The binder, an antibody Fv, covers a mixed charged and hydrophobic surface of a bacterial oxidative damage protection protein. Its light chain lies along one helix, while its heavy chain spans a lysine-bearing loop, the end of another helix and the acidic loop that follows it.

Target sequence: MPEADPNRLVHCKKLDRELPGLAKPPFPTDLGKFVYENVSKEAWDLWLQESVRYINTYRVDLSSREGTEFMMKQLRIWLGLEEGEQAATAWTPPEE

Starting design: VH: EVTLKESGPALVKPTQTLTLTCTFSGFSLSTRFRGVGWIRQPPGKALEWLANIDSKDEKYYNPSLKNRLTISKDTSKNQVVLTMTNMDPVDTATYYCARELTGYADVWGQGTMVTVSS VL: DIQMTQSPSSLSASVGDRVTITCLASEDISFMLAWYQQKPGKAPKLLILAARLLKSGVPSRFSGSGSGTDYTLTISSLQPEDFATYYCQQVRSTPYTFGGGTKVEIK

The predicted pose of the binder on its target:
């Protein structure tokens, strides 16, 4: 789990509130920099929970280019940076 | 496919009220991050953002025009309506509606030219 | 309100030239910036969102850069279809103000 920086508030675009941001960008890309500037730790934790559902439903290979691109597309849609429907997920109890 | 189309009068007299309707398809305003905004452009001049309405029915107006603008939506008809009071010849412009995705105008209507002349 | 100062207001260039257009925001906009292309008689078309993210279908010769208050659109090798007017827009806070535009003309 990426650490919060409680002394650095961001205007979290996902939650629409001033909230503690991440201590560092979650990855070194332009999207990662956007997340660092505009997404709170609280919102990022929600994304991490959601991302597990995509990985399980689509059997995403995070070591592949195709798997990484799929996850980054879902993140862009989740953040409202790309138009599209979030990929459907199988019904899954929360504790799986 | 996402589309938007502006409709309303092409000619308005000074002091009259302009009403523009944006009819859209291919998306719902009930979906998070989506909004519809209005932008105008006087002939040969820059774009000017006017107002928007989002999925939570929150409305925002350009403060330079705030007392003249009203925006509303009818989600059952996929329509957004902009009303602008006390029209003046300086308001002559092409008026666009656009789908805003997190504020980014990613799909635009074709625009409608509104001329304000006595 | 956040003011957007776009420069230059116009420029002349030849096919193949590298073109750079600058937008300066009056306060930090945290990558919340769009770039649009507009051809005469047409609606604007979104090229770049979040300052640096290329919209699907936009040619890779277009790129965005910058952070904070200073942002740049670059066209690495200008093509005939790129002669148009370009606008930046901040979407950090309403009103979502546009820059004044940059007309790119054939030299």
């Amino acid at each position: 789990m990426p650490e919060a920086d409680p002394n650095r508030l961001v205007h979290c675009k996902k939650l629409d509130r001033e909230l503690p941001g991440l201590a560092k960008p979650p990855f070194p890309t332009d999207l990662g920099k956007f997340v660092y500037e505009n997404v709170s730790k609280e919102a990022w934790d929600l994304w991490l929970q959601e991302s597990v559902r995509y990985i399980n439903t689509y059997r995403v290979d995070l070591s592949s280019r195709e798997g990484t691109e799929f996850m980054m597309k879902q993140l862009r849609i989740w953040l409202g940076l790309e138009e599209g429907e979030q990929a459907a997920t199988a019904w899954t109890p929360p504790e799986e | 496919e996402v589309t938007l189309k502006e409709s309303g009068p092409a000619l308005v007299k000074p002091t009259q009220t302009l009403t523009l309707t944006c009819t859209f398809s291919g998306f719902s305003l009930s979906t998070r991050f989506r909004g519809v905004g209005w932008i105008r452009q006087p002939p040969g001049k820059a774009l000017e953002w006017l107002a928007n309405i989002d999925s939570k029915d929150e409305k925002y107006y350009n403060p330079s025009l705030k007392n003249r603008l009203t925006i509303s939506k009818d989600t059952s008809k996929n329509q957004v309506v902009l009303t602008m009071t006390n029209m003046d010849p300086v308001d002559t412009a092409t008026y666009y509606c656009a789908r805003e995705l997190t504020g980014y105008a990613d799909v635009w209507g074709q625009g409608t030219m509104v001329t304000v002349s006595s | 309100d956040i003011q957007m100062t776009q420069s230059p207001s116009s420029l002349s260039a030849s096919v193949g030239d590298r073109v750079t257009i600058t937008c300066l925001a009056s306060e930090d906009i945290s990558f919340m910036l769009a770039w649009y292309q507009q051809k005469p008689g047409k609606a604007p078309k979104l090229l770049i969102l979040a300052a640096r993210l290329l919209k699907s279908g936009v040619p890779s010769r277009f790129s965005g850069s910058g952070s904070g208050t200073d942002y740049t659109l670059t066209i690495s090798s200008l093509q005939p279809e790129d002669f148009a007017t370009y606008y930046c827009q901040q979407v950090r806070s309403t009103p979502y103000t546009f820059g004044g535009g940059t007309k790119v003309e054939i030299k």

The structures and effects on binding described here all come from a predictive model and are presumably reasonable estimates, but none is measured. Residues are numbered sequentially along each chain. Each mutant is made from, and compared with, the best design so far, called the baseline.

Judged against the starting baseline, the mutant with heavy-chain R99S/light-chain R52L has a looser predicted hold on the target. In the baseline, these CDR-H3 and CDR-L2 arginines form salt bridges with target E83 and D30, respectively. The mutant cannot be placed reliably on the target. Lost charge pairing is a plausible cause, but the two effects cannot be separated.

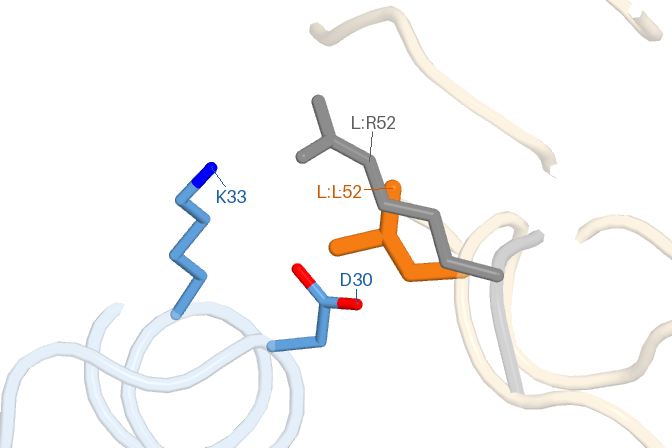
Light-chain R52L is shown with target D30 and K33, with the old side chain in gray, the new one in orange and target residues in blue. The close-ups each come from a single predicted structure, whose polar contacts are dashed; the text follows the consensus of the predictions, so the two can differ.

Carrying light-chain S30K/G52 in place of R52, written S30K/R52G, the binder is predicted to bind better than the baseline. In CDR-L1, the lysine keeps the backbone hydrogen bond to target N38 and adds packing and a salt bridge with target E37. The glycine gives up the salt bridge to target D30 but removes a positive charge near target K33. Light-chain M32 and L53 also gain contacts with target N38 and L31, respectively. Either replacement could account for the gain, and both enter the baseline.

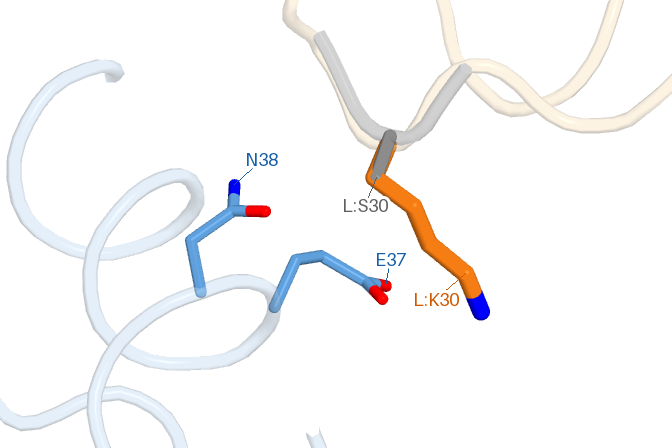
Light-chain S30K is shown with target E37 and N38.

For binding to the target, light-chain A50M is predicted to be strongly detrimental. This CDR-L2 alanine rests against target F34. Methionine reaches target L31 and L81 as well, but light-chain L53 loses target L31, and heavy-chain F33 and L101 lose target W78 and G80, respectively. The longer side chain probably props the surfaces apart, and alanine stays.

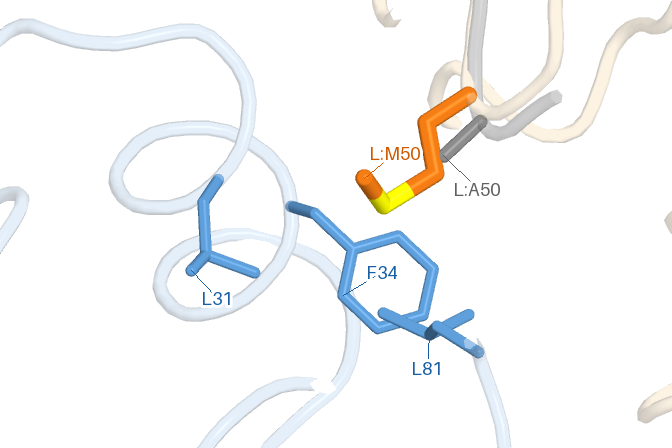
Light-chain A50M is shown with target L31, F34 and L81.

Relative to the baseline, the heavy-chain L101I mutant has a much looser modelled hold. Leucine in CDR-H3 lies against target G80, E82 and E83, whereas isoleucine keeps only G80. The two are equal in size, so branching next to the backbone seems to fit this loop poorly. Leucine is retained.

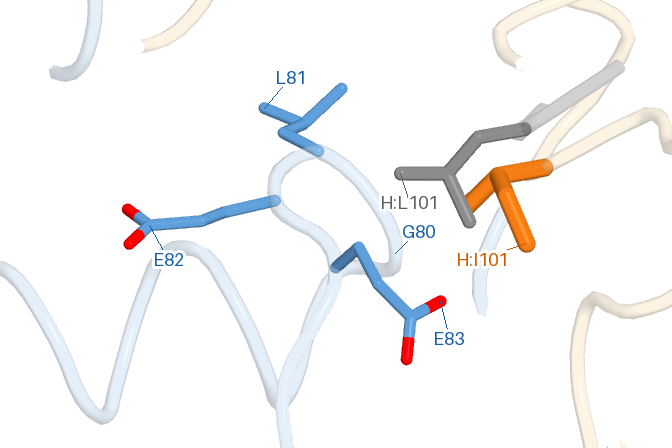
Heavy-chain L101I is shown with target G80, L81, E82 and E83.

With light-chain M32Y/G52N, the binder is expected to bind far worse than the baseline. The CDR-L1 methionine packs against target K13 and N38, and the glycine only grazes target D30. No dependable arrangement emerges for the mutant complex. A rigid ring may not fit where flexible methionine does, but the asparagine could also be responsible, and neither is kept.

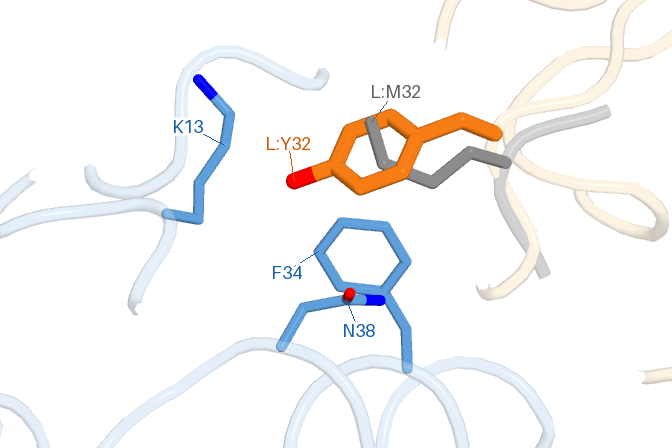
Light-chain M32Y is shown with target K13, F34 and N38.

Heavy-chain F33G is computed to be detrimental to binding. The CDR-H1 phenylalanine covers target W78, L79 and G80 at the end of a helix, and glycine makes no lasting contact. Heavy-chain Y104 gains target L81, but heavy-chain L101 loses target G80. The ring appears to supply useful packing and remains in the baseline.

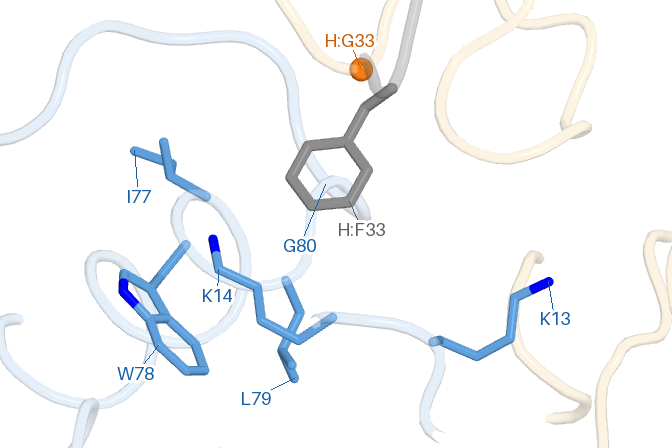
Heavy-chain F33G is shown with target K13, K14 and I77 through G80.

Judged against the baseline, the light-chain L53N mutant's predicted hold is far looser. This CDR-L2 leucine packs against target L31, while asparagine merely brushes target L31 and R76. A polar amide is presumably a poor substitute in this hydrophobic pairing, and the replacement is dropped.

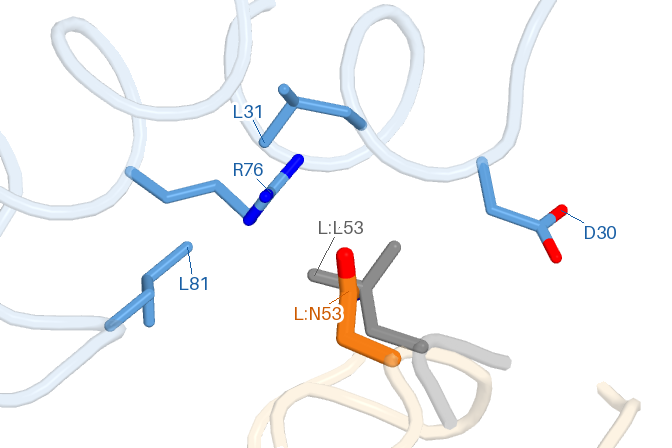
Light-chain L53N is shown with target D30, L31, R76 and L81.

Carrying heavy-chain L101N, the binder is predicted to bind worse than the baseline. Asparagine trades the leucine's packing along target G80, E82 and E83 for a hydrogen bond to E83, and heavy-chain F33 loses target W78. The polar contact apparently does not repay the lost fit, so the baseline is unchanged.

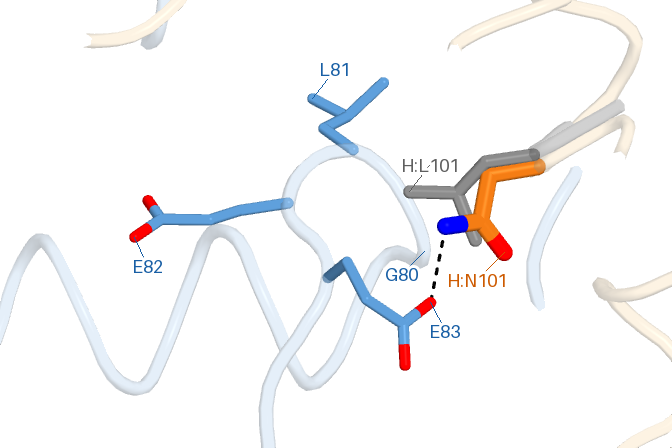
Heavy-chain L101N is shown with target G80, L81, E82 and E83.

For predicted binding, light-chain F31L is strongly beneficial. Phenylalanine and leucine at this CDR-L1 position both lie against target K33 and E37, and the only added contact is between light-chain L53 and target D30. The smaller residue may let the light chain settle against the helix, although the contacts do not explain so large a gain. This mutant becomes the baseline.

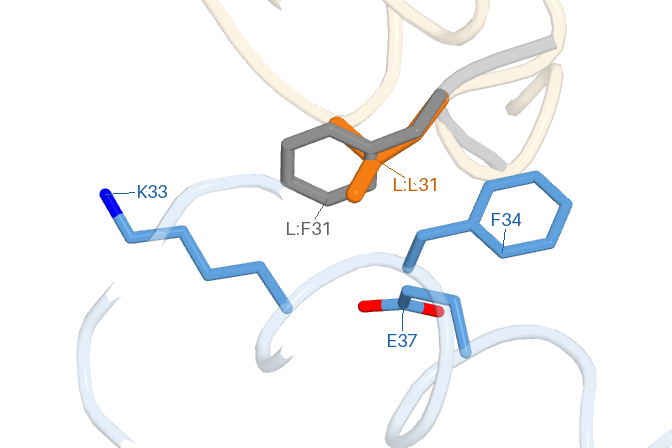
Light-chain F31L is shown with target K33, F34 and E37.

Compared with that baseline, the light-chain G52A mutant's modelled hold is neither firmer nor looser. The added methyl group turns a glancing contact with target D30 into packing, which presumably offers little against a charged residue. Glycine stays.

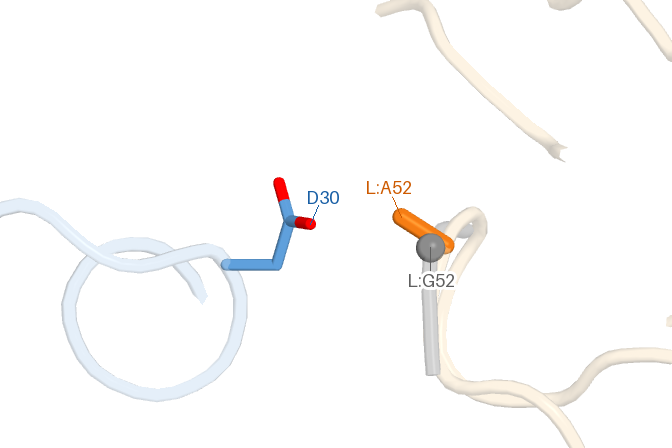
Light-chain G52A is shown with target D30.

With heavy-chain F33Y, the binder is expected to bind better than the baseline. Tyrosine preserves the ring's packing against target L79 and G80 and adds a hydrogen bond to the backbone of target W78. Elsewhere, heavy-chain K56 gains a salt bridge with target D16, heavy-chain R32 approaches the like charge of target K14, and heavy-chain R99 loses packing against target E83. The hydroxyl plausibly suits a helix end, where backbone carbonyls often lack partners. The replacement is carried forward.

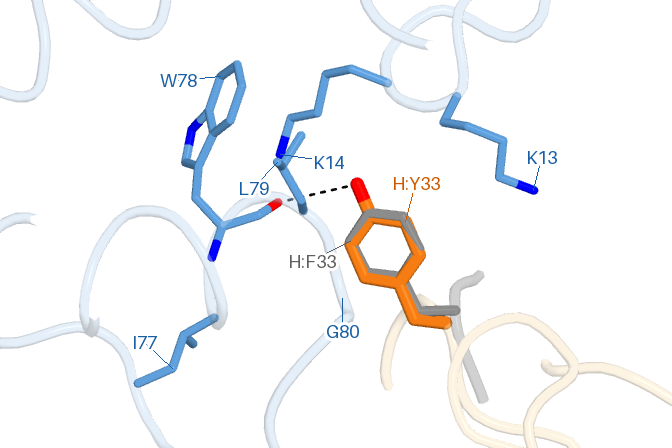
Heavy-chain F33Y is shown with target K13, K14 and I77 through G80.

Heavy-chain R32Q/L101N is predicted to be strongly detrimental to binding. The CDR-H1 arginine packs against target K14 and hydrogen-bonds to its backbone despite their like charges, whereas glutamine scarcely reaches it. The asparagine again exchanges packing for a hydrogen bond to target E83. Heavy-chain K56 loses its salt bridge, and although heavy-chain R99 regains packing against target E83, the acidic heavy-chain D106 also draws near that glutamate. L101N alone is less damaging on an earlier baseline, which suggests that R32Q adds to the loss. Neither is kept.

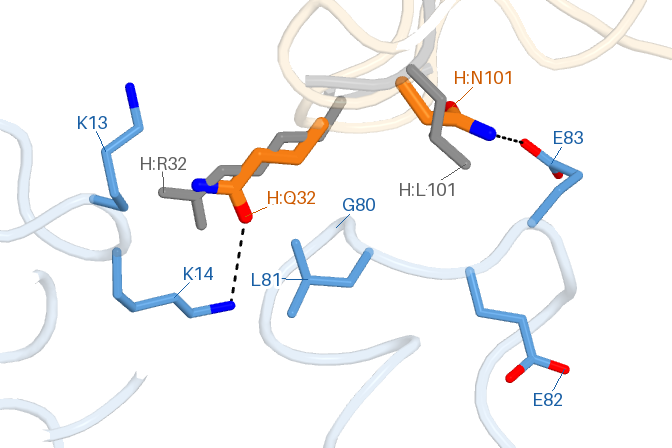
Heavy-chain R32Q/L101N is shown with target K13, K14 and G80 through E83.

Judged against the baseline, the light-chain L31E mutant has a looser computed hold. Leucine here touches target K33, F34 and E37. Glutamate forms a salt bridge with target K33, which also gains a hydrogen bond to the backbone of light-chain G66. However, the glutamate loses target F34 and sits close to the negative charge of target E37. These costs probably outweigh the new bonds, and leucine stays.

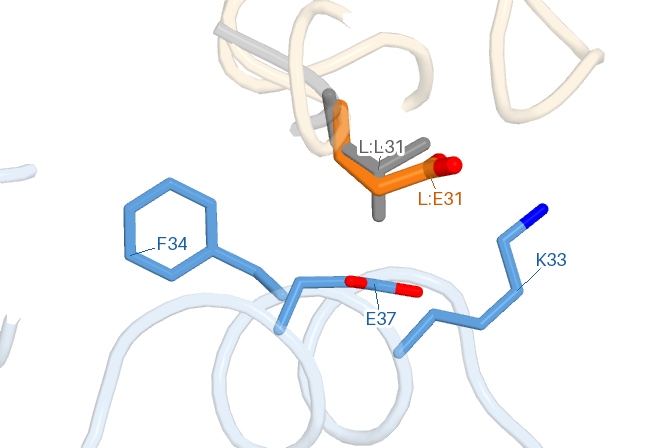
Light-chain L31E is shown with target K33, F34 and E37.

Carrying light-chain G52A, now alongside heavy-chain Y33, the binder is predicted to bind like the baseline. Alanine again rests against target D30 where glycine hardly meets it, with no evident benefit, and is not adopted.

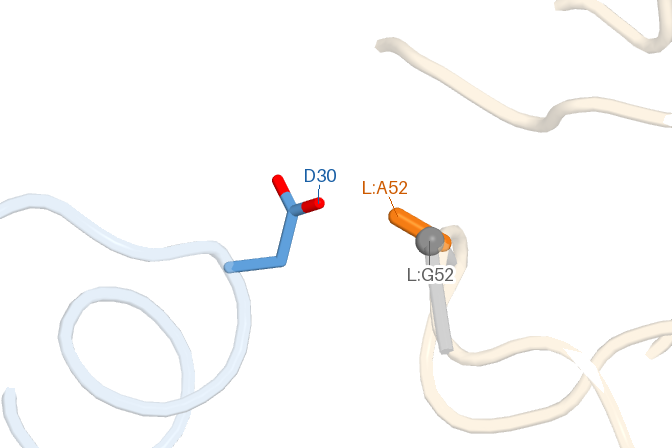
Light-chain G52A is shown beside target D30.

For modelled binding, light-chain A50F is strongly detrimental. Alanine fits against target F34, but the mutant has no reliable placement from which to read contacts. As with methionine, the likely cause is too little room, and the baseline stands.

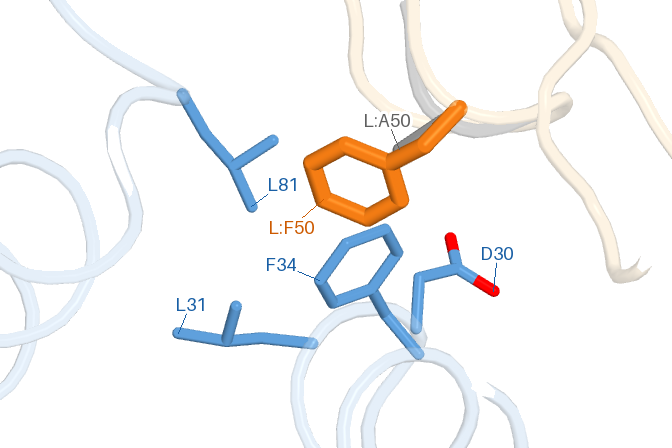
Light-chain A50F is shown with target D30, L31, F34 and L81.

Relative to the baseline, the light-chain L31H mutant's predicted hold is about as firm. Histidine keeps target K33 and F34, leaves target E37, and both packs against and hydrogen-bonds to target D30. Heavy-chain R32 gains a salt bridge with target D16, while heavy-chain Y104 and light-chain M32 pick up target L81 and F34, respectively. Heavy-chain Y33, however, loses its hydrogen bond to target W78. Gains and losses appear to cancel, and leucine is retained.

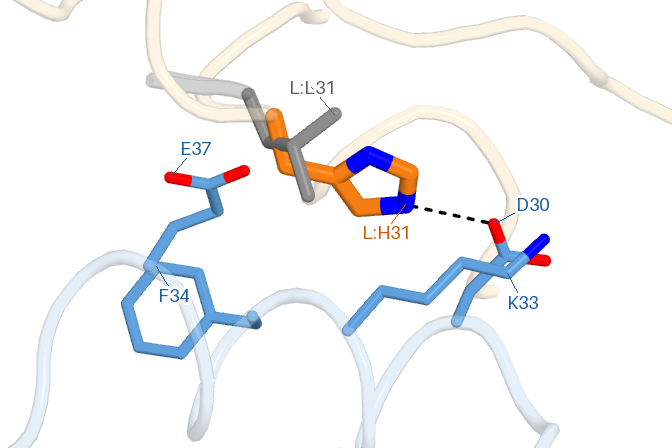
Light-chain L31H is shown with target D30, K33, F34 and E37.

The best design overall carries heavy-chain F33Y and light-chain S30K/F31L/R52G, and it is predicted to bind far better than the starting design, with a confidently modelled interface.

Final design: VH: EVTLKESGPALVKPTQTLTLTCTFSGFSLSTRYRGVGWIRQPPGKALEWLANIDSKDEKYYNPSLKNRLTISKDTSKNQVVLTMTNMDPVDTATYYCARELTGYADVWGQGTMVTVSS VL: DIQMTQSPSSLSASVGDRVTITCLASEDIKLMLAWYQQKPGKAPKLLILAAGLLKSGVPSRFSGSGSGTDYTLTISSLQPEDFATYYCQQVRSTPYTFGGGTKVEIK

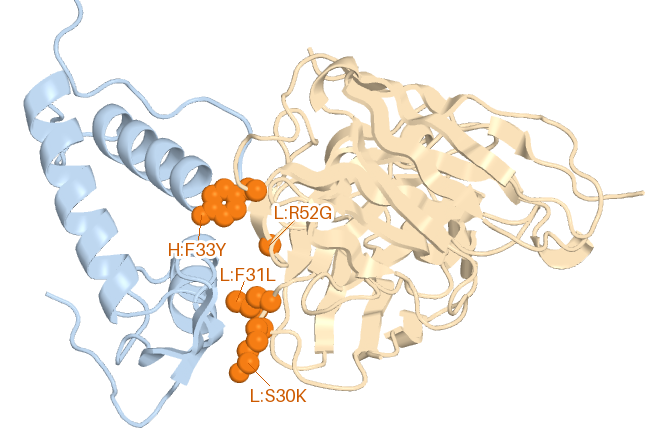
The whole final complex is shown with the target in pale blue, the binder in pale orange and the side chains that differ from the start as orange spheres.

Along target W78 to E83, the predictions favor an aromatic ring at heavy-chain position 33, preferably tyrosine with its hydrogen bond, and leucine at heavy-chain position 101. Around them, heavy-chain R34 and R99 pair with target E83, heavy-chain T102 bonds to the backbone of target G80, and light-chain L49 covers target L81. Heavy-chain R32 and K56 engage target K14 and D16. None of these supporting residues is tested by a single replacement.

Along the target helix from D30 to N38, the predictions favor a small alanine at light-chain position 50, a hydrophobic leucine at 53, and leucine or histidine over phenylalanine or glutamate at 31. Light-chain K30 and G52 are favored as a pair, although the lysine's salt bridge is absent from the final model and alanine serves as well as the glycine. They disfavor bulk at light-chain position 50, a negative charge beside target E37, removal of the ring at heavy-chain position 33, isoleucine at heavy-chain position 101, and asparagine in place of either heavy-chain L101 or light-chain L53.